Researcher: The target is a DUF4279 domain-containing protein from Gammaproteobacteria: MSPSEFVVSLRIKHPTHTHHSIVQSMGMTPKFSYSVGSPRATPKGRPLEGVYKNSYCSFTLLEKQGGDFVDGIKKIFVLLESHKEYFRLLTSEGGKTELFVGVFADGTVGFSLGVEEMRALADLSLELSVEVYNEEPS

The starting nanobody, numbered sequentially rather than by an antibody scheme, is: QVQLQESGGGLVQAGGSLRLSCAASGSLIQSYLPTWYRQAPGKQREWVATMNTKGKKAYASSVEGRFTLSRDNAKNTVYLQMNSLKPEDTAVYYCNLEKQNDDYWGQGTQVTVSS

Predicted structure:
Amino acid sequence: MSPSEFVVSLRIKHPTHTHHSIVQSMGMTPKFSYSVGSPRATPKGRPLEGVYKNSYCSFTLLEKQGGDFVDGIKKIFVLLESHKEYFRLLTSEGGKTELFVGVFADGTVGFSLGVEEMRALADLSLELSVEVYNEEPS
Amino acid sequence: QVQLQESGGGLVQAGGSLRLSCAASGSLIQSYLPTWYRQAPGKQREWVATMNTKGKKAYASSVEGRFTLSRDNAKNTVYLQMNSLKPEDTAVYYCNLEKQNDDYWGQGTQVTVSS
């Protein structure tokens, strides 16, 4: 199997907690964040209509890298275990917590999550989102 | 402020065992996530094993069942017990202590497994 690269982020959405509250609870620096009720704006600060309906935080857990994706996920489960009850609280309040996986593929790529890995996702109240970026054949 | 000293590497025949040690100074290891990485010549550094503050452990699939991560808080030391060693385990092994925004590395210890 050809090597592939991947990136993994933790993404949190919540209808009432602010991004400041989420950042404080996680103890991590977000890559992107905004709070529910804040005026929408472009990245350069130009106003858009309306307000954000949810707070959002994105935290990079694994920078773009090669290697075994499932091993990367197993490390992440150990890292996030201390936040298990916090994720349960957020989801009980209508929030969403997910691992976002970007896969940078050149040719055939694949991976398997075993029963243990799927159980760990569920135990941590994490959804899994995967997006695959294919390069054109040369 | 935190300093790490790896030891225990060396040359061993396939099927043999080694115990790597990572002694820490400047802070207590129980407040970190002790991690081992390894890097073979010409390859990217790869994750080997991690333990969280509650003692839950995870291992790369290539070493699971053969390697055991542990710590001794009285000696402020992290251990990697490596059993059933294979030539593919030949690499420089690095100790790492992770804590949110802090990340400390040792200088590495060579492990060479001959067939």

Modeller: All the structures and outcomes here are computed predictions, and none has been verified by measurement.

Researcher: The first step is N101S, in the binder's CDR3. Would this variant bind less well than the starting design?

Modeller: No, it is predicted to bind about as well. N101 only grazes the target's T29, and the shorter serine makes no lasting contact, so there seems little to lose. The starting design remains the parent sequence.

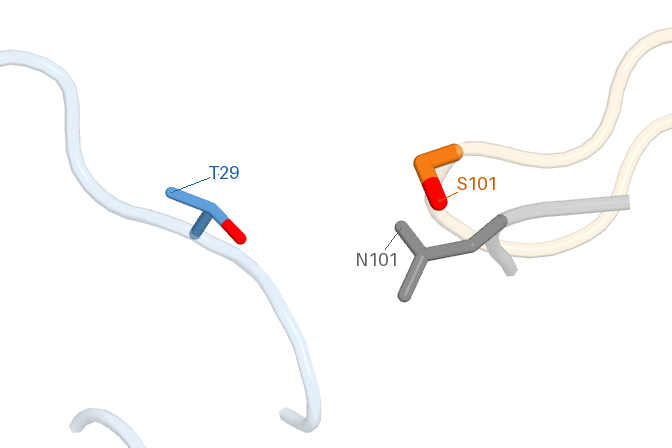
N101S beside target T29, with the old side chain in gray, the new one in orange and the target residue in blue. Here and below, any dashes link polar atoms that lie close in one sampled model; the text goes by what most predictions agree on, which may be fewer bonds.

Researcher: Q30S, in CDR1, would impair recognition of the target. True?

Modeller: Not true; predicted recognition stays steady. Neither glutamine nor serine keeps in contact with the target from this position. The swap is not kept.

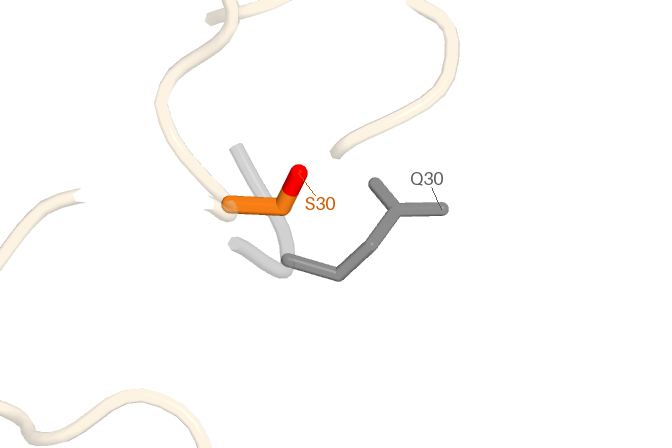
Q30S, with no target residue near enough to be drawn.

Researcher: Real talk, is A58S with Y59A, both in CDR2, bad news for binding?

Modeller: Yes, predicted binding suffers badly. In the parent sequence, A58 rests against the target's K74, and the backbone of Y59 hydrogen-bonds to that same lysine. The variant cannot be placed reliably on the target, so the contacts don't say which swap is responsible. Both are dropped.

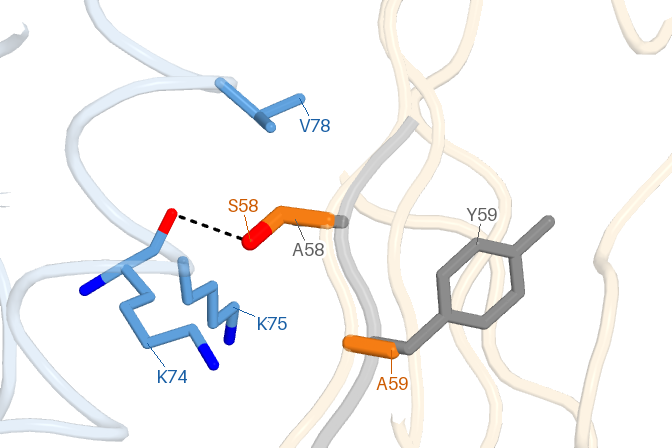
A58S and Y59A, with target K74, K75 and V78.

Researcher: Would Y59T alone bind less well than the parent sequence?

Modeller: No, about as well, by prediction. Threonine keeps the hydrogen bond to target K74. That bond comes from the binder's backbone, which probably explains why the aromatic ring can go. Binder N101 also gains a hydrogen bond to target T29, but the parent sequence stays.

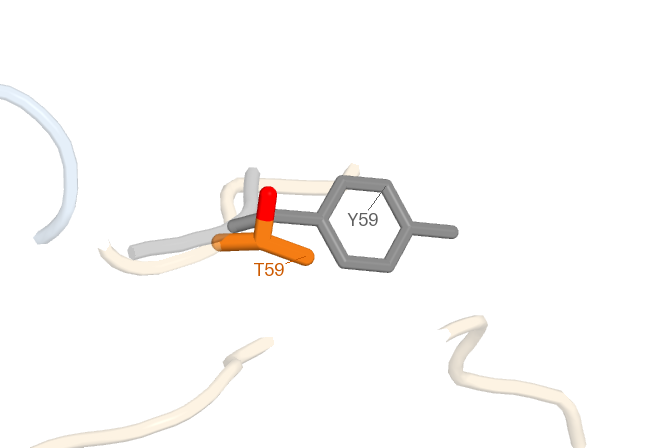
Y59T, with no target residue within drawing range.

Researcher: K56Y, in CDR2, would impair recognition. True?

Modeller: Not true; modelled recognition holds. The lysine lies against target E81 and forms a salt bridge with it, whereas tyrosine keeps only the packing. Elsewhere, binder S61 gains a hydrogen bond to target K74 and binder Q100 meets target M28, which may offset the lost charge pair. The swap is not adopted.

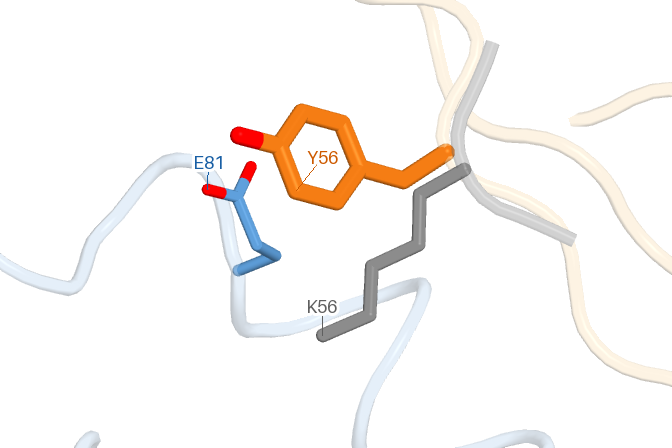
K56Y beside target E81.

Researcher: Is N52E with A58M, both in CDR2, bad news for binding?

Modeller: Yes, computed binding falls sharply, and the pair is discarded. Binder N52 normally sits against target V78 and hydrogen-bonds to its backbone and to target E81, while A58 touches target K74. The variant has no dependable bound position. Glutamate might repel E81 and methionine might crowd the target helix, but this step cannot separate the two.

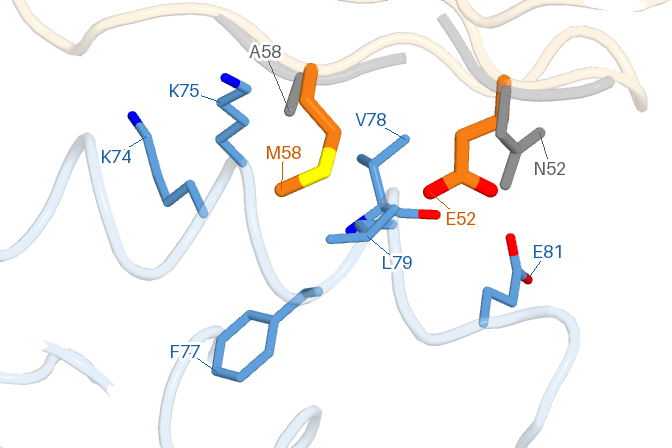
N52E and A58M laid onto the earlier design's pose, with target residues including K74, V78 and E81.

Researcher: Would a variant with K54R in CDR2 and D103S in CDR3 bind less well than the parent sequence?

Modeller: No, it is predicted to bind better. K54 has no stable partner, but arginine forms salt bridges with target E81 and E85, leans on target S82 and hydrogen-bonds to its backbone. Its broad, positive guanidinium group suits such an acidic patch. Binder position 103 makes no lasting contact before or after, though the swap removes a negative charge. Neither swap can take the credit alone, and both enter the parent sequence.

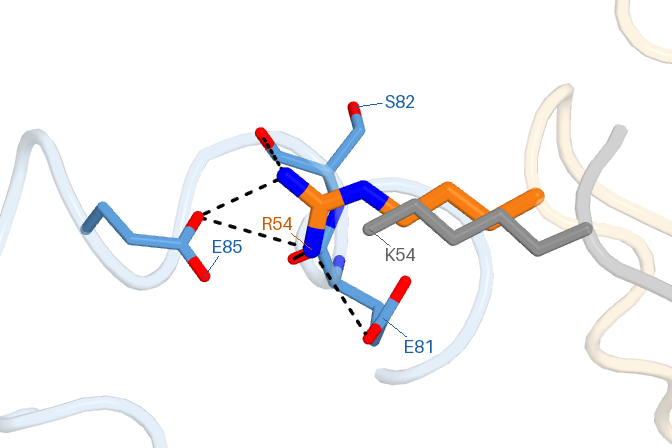
K54R with target E81, S82 and E85.

Researcher: N52F with Y59F, both in CDR2, would impair recognition. True?

Modeller: True, predicted recognition is severely impaired, and no convincing complex emerges. The phenylalanine side chain cannot make N52's hydrogen bonds to target E81 and the V78 backbone. Binder position 59 bonds to target K74 through its backbone and tolerates threonine, so N52F is the likelier cause, though that is an inference. Neither is kept.

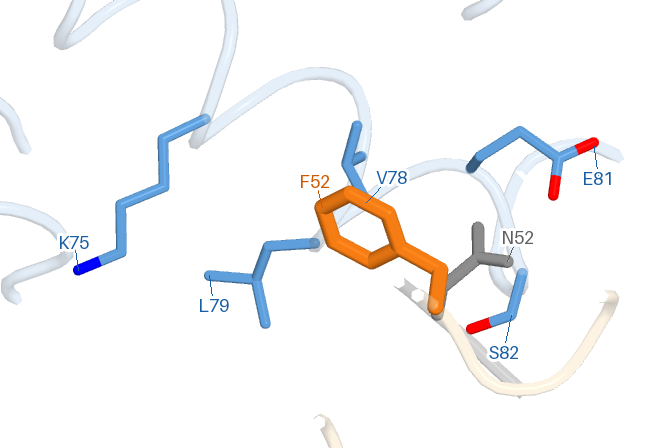
N52F laid onto the earlier design's pose, with target residues including V78, L79 and E81.

Researcher: Is N101S bad news for binding on the current parent sequence?

Modeller: No, the prediction is neutral. Here binder N101 has a hydrogen bond to target T29, and serine gives it up without finding another partner. That bond appears to contribute little in this setting. Asparagine stays.

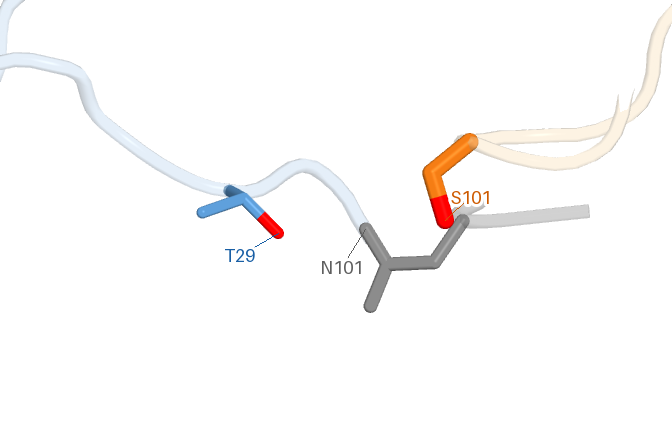
N101S next to target T29.

Researcher: Would A58I bind less well than the parent sequence?

Modeller: Yes, far less well in the prediction. Alanine now nestles against target K74 and V78, while isoleucine keeps only V78. Binder T50 and N52 both lose their hold on that valine, including N52's hydrogen bond to its backbone. New packing of binder L33 with V78, and of binder Q44 with target E5 and Q65, suggests that the bulkier side chain shifts the whole nanobody. The swap is dropped.

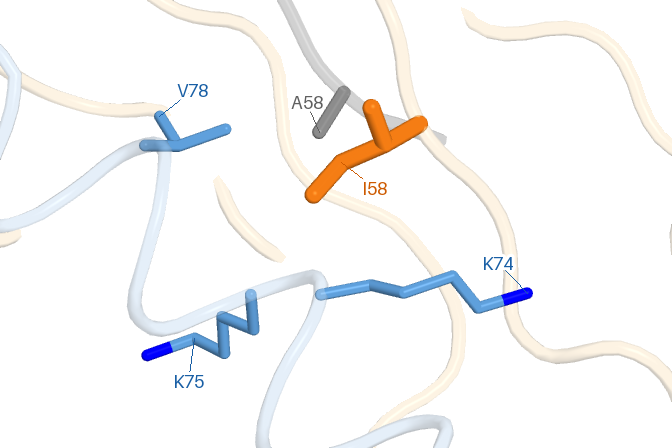
A58I with target K74, K75 and V78.

Researcher: A58S by itself would impair recognition. True?

Modeller: True, modelled recognition is impaired, though less than with isoleucine. Serine still touches target V78 and hydrogen-bonds to the backbone of target K74, and binder W47 gains packing against that lysine. But binder T50 loses V78, and binder R54 loses its salt bridge to target E85. Even a small polar group seems to unsettle this spot, so alanine stays.

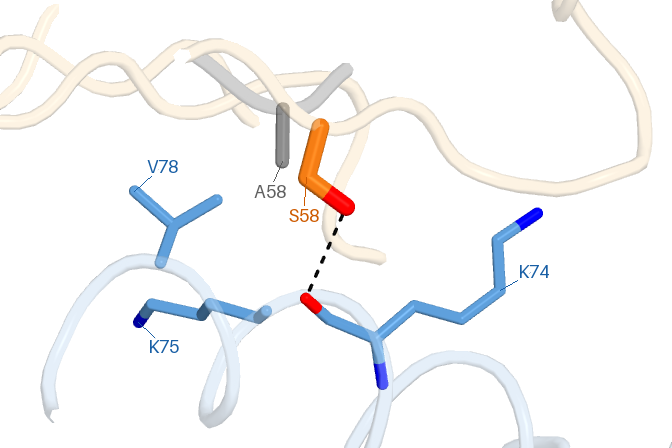
A58S with target K74, K75 and V78.

Researcher: Real talk, is N52K with R54H, in CDR2, bad news for binding?

Modeller: Yes, expected binding suffers greatly, and the variant has no trustworthy placement. The swaps replace both the asparagine that bonds to target V78 and E81 and the arginine that reaches target E81, S82 and E85. Lysine lacks asparagine's compact amide, and histidine is shorter than arginine and mostly uncharged. Either could matter, and both are rejected.

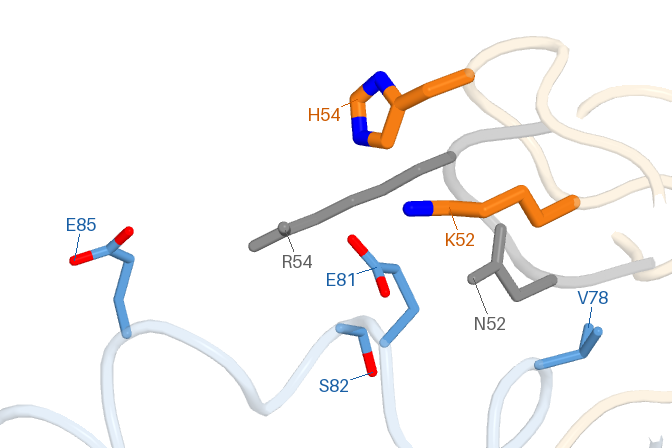
N52K and R54H with target V78, E81, S82 and E85.

Researcher: Would A58Q bind less well than the parent sequence?

Modeller: Yes, it is predicted to bind far less well, and is not kept. Alanine's fit against target K74 and V78 gives way to an uncertain arrangement. With isoleucine, serine and glutamine each doing worse alone, the likely reading is that this site needs a side chain both small and nonpolar.

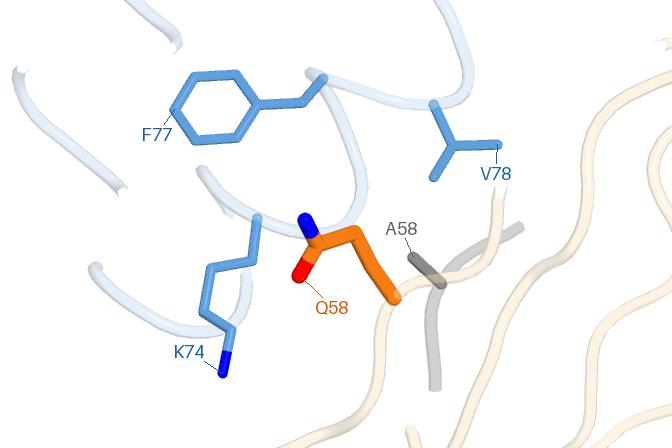
A58Q with target K74, F77 and V78.

Researcher: R54K, which restores the binder's original lysine, would impair recognition. True?

Modeller: Not true; computed recognition stays steady, even though the salt bridges to target E81 and E85 and the contacts with target S82 disappear. The contacts don't explain this. The variant still carries D103S, so the earlier gain cannot simply be assigned to arginine, and D103S may have a part in it. The parent sequence keeps R54.

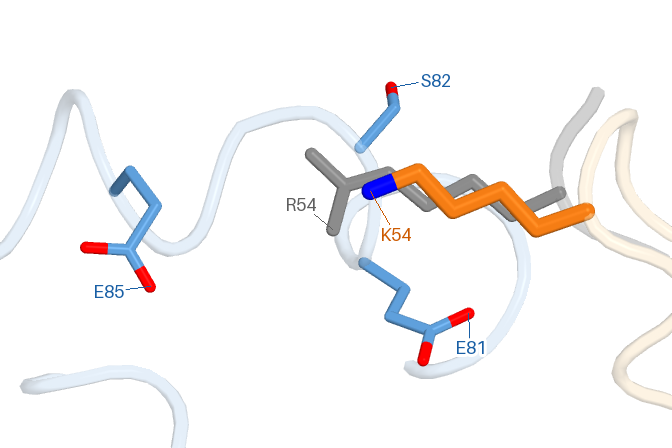
R54K with target E81, S82 and E85.

Researcher: Is Q100G, in CDR3, bad news for binding?

Modeller: No, good news: predicted binding rises. Glutamine only brushes target G27, and glycine is just as lightly in touch with target G27 and M28. Next door, however, binder N101 gains a hydrogen bond to the backbone of target T29. Glycine allows backbone shapes that other residues resist, which may let CDR3 settle against this target loop. Q100G joins the parent sequence.

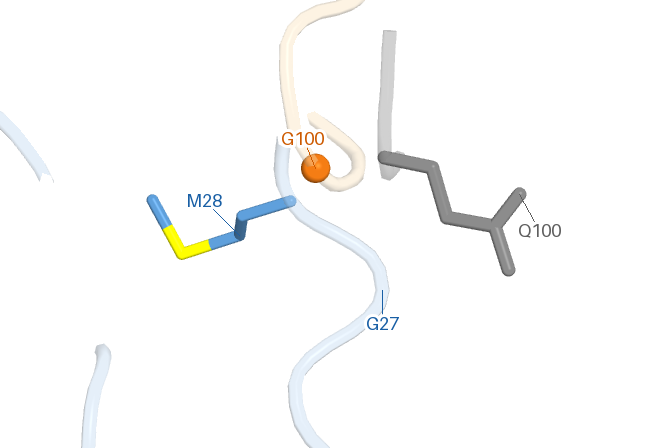
Q100G with target G27 and M28.

Researcher: Would D102A, also in CDR3, bind less well than the parent sequence?

Modeller: No, it is expected to bind about as well. Neither aspartate nor alanine holds a contact with the target, and removing this negative charge makes no clear difference. The swap is left out.

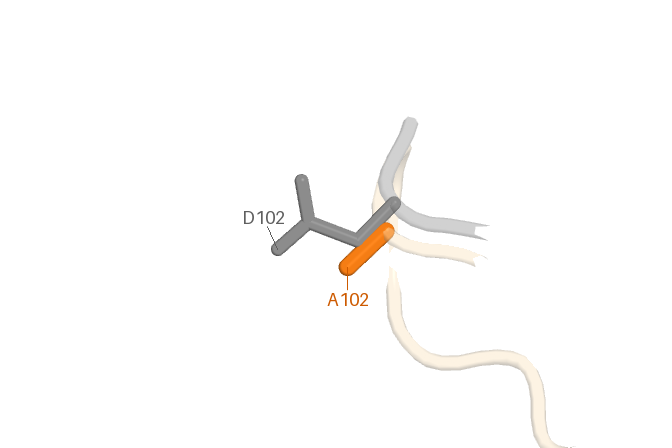
D102A, with no target residue close enough to show.

Researcher: L33K in CDR1 with N101M in CDR3 would impair recognition. True?

Modeller: True, predicted recognition is greatly impaired. Lysine retains leucine's packing against target L79 and adds a hydrogen bond to its backbone. Methionine still touches target T29 but loses asparagine's hydrogen bonds to its side chain and backbone. Binder E98 also loses its salt bridge to target K75, binder A58 moves from target K74 to V78, and binder T50 picks up K75. A charge beside a hydrophobic residue could be costly, as could the lost polar bonds. Both swaps are dropped.

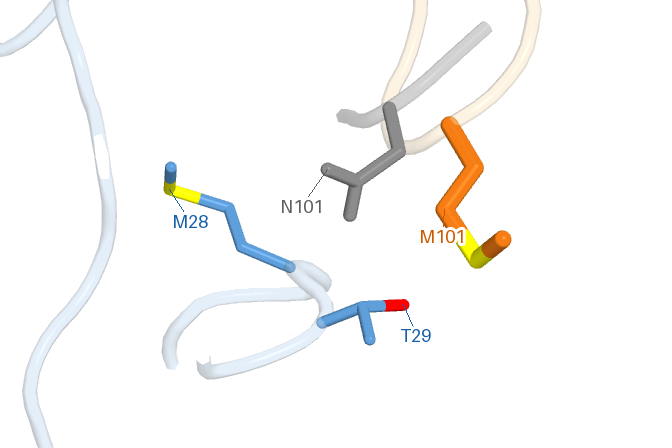
N101M with target M28 and T29.

Researcher: Is T50Q, in CDR2, bad news for binding?

Modeller: Yes, modelled binding suffers. Threonine and glutamine both lie against target V78, so the local contacts don't account for it. Binder N101 does lose its hydrogen bond to the backbone of target T29, perhaps because the longer side chain nudges the binder aside. Threonine stays.

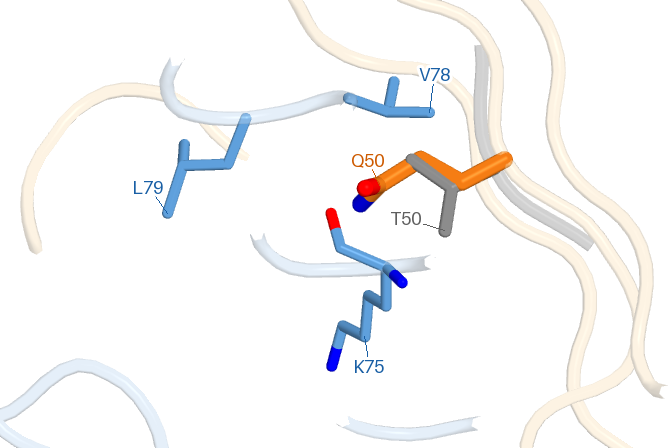
T50Q with target K75, V78 and L79.

Researcher: Which design is best overall?

Modeller: The one carrying K54R, Q100G and D103S. It is predicted to bind better than the start, with moderate confidence in its interface. Its sequence is: QVQLQESGGGLVQAGGSLRLSCAASGSLIQSYLPTWYRQAPGKQREWVATMNTRGKKAYASSVEGRFTLSRDNAKNTVYLQMNSLKPEDTAVYYCNLEKGNDSYWGQGTQVTVSS

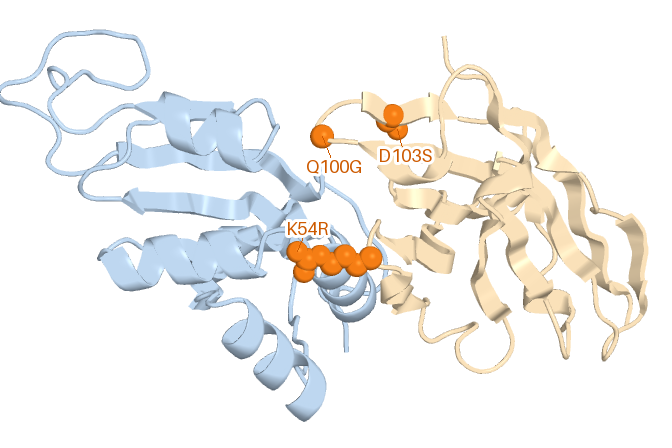
The whole final complex, with the target in pale blue, the binder in pale orange and the side chains that differ from the start as orange spheres.

Researcher: What does this target want from a binder?

Modeller: The predictions favor a close fit along the target's largely helical stretch from D71 to E85. Binder L33 and W47 supply hydrophobic packing, the first against target L79 and the second against target D71 and K75. The binder's acidic E64 and E98 pair with target K74 and K75, while its Y37 and S61 hydrogen-bond to target K75 and D71. None of these is swapped alone, so their roles rest on the modelled contacts.

The clearest preference is for small, nonpolar alanine at binder position 58, with compact threonine favored over glutamine at 50. Asparagine at 52 seems to suit target V78 and E81, although it is only ever replaced alongside another swap. In CDR3, the predictions favor glycine at 100 beside an asparagine that bonds to target T29. Arginine at 54 and serine at 103 are favored together, but lysine at 54 does about as well. Binder positions 30, 56, 59 and 102 tolerate the single swaps tried.

The predictions argue against bulk or polarity at binder position 58 and a longer side chain at 50. Less certainly, they argue against giving up N52, or combining a charge at 33 with the loss of hydrogen bonding at 101.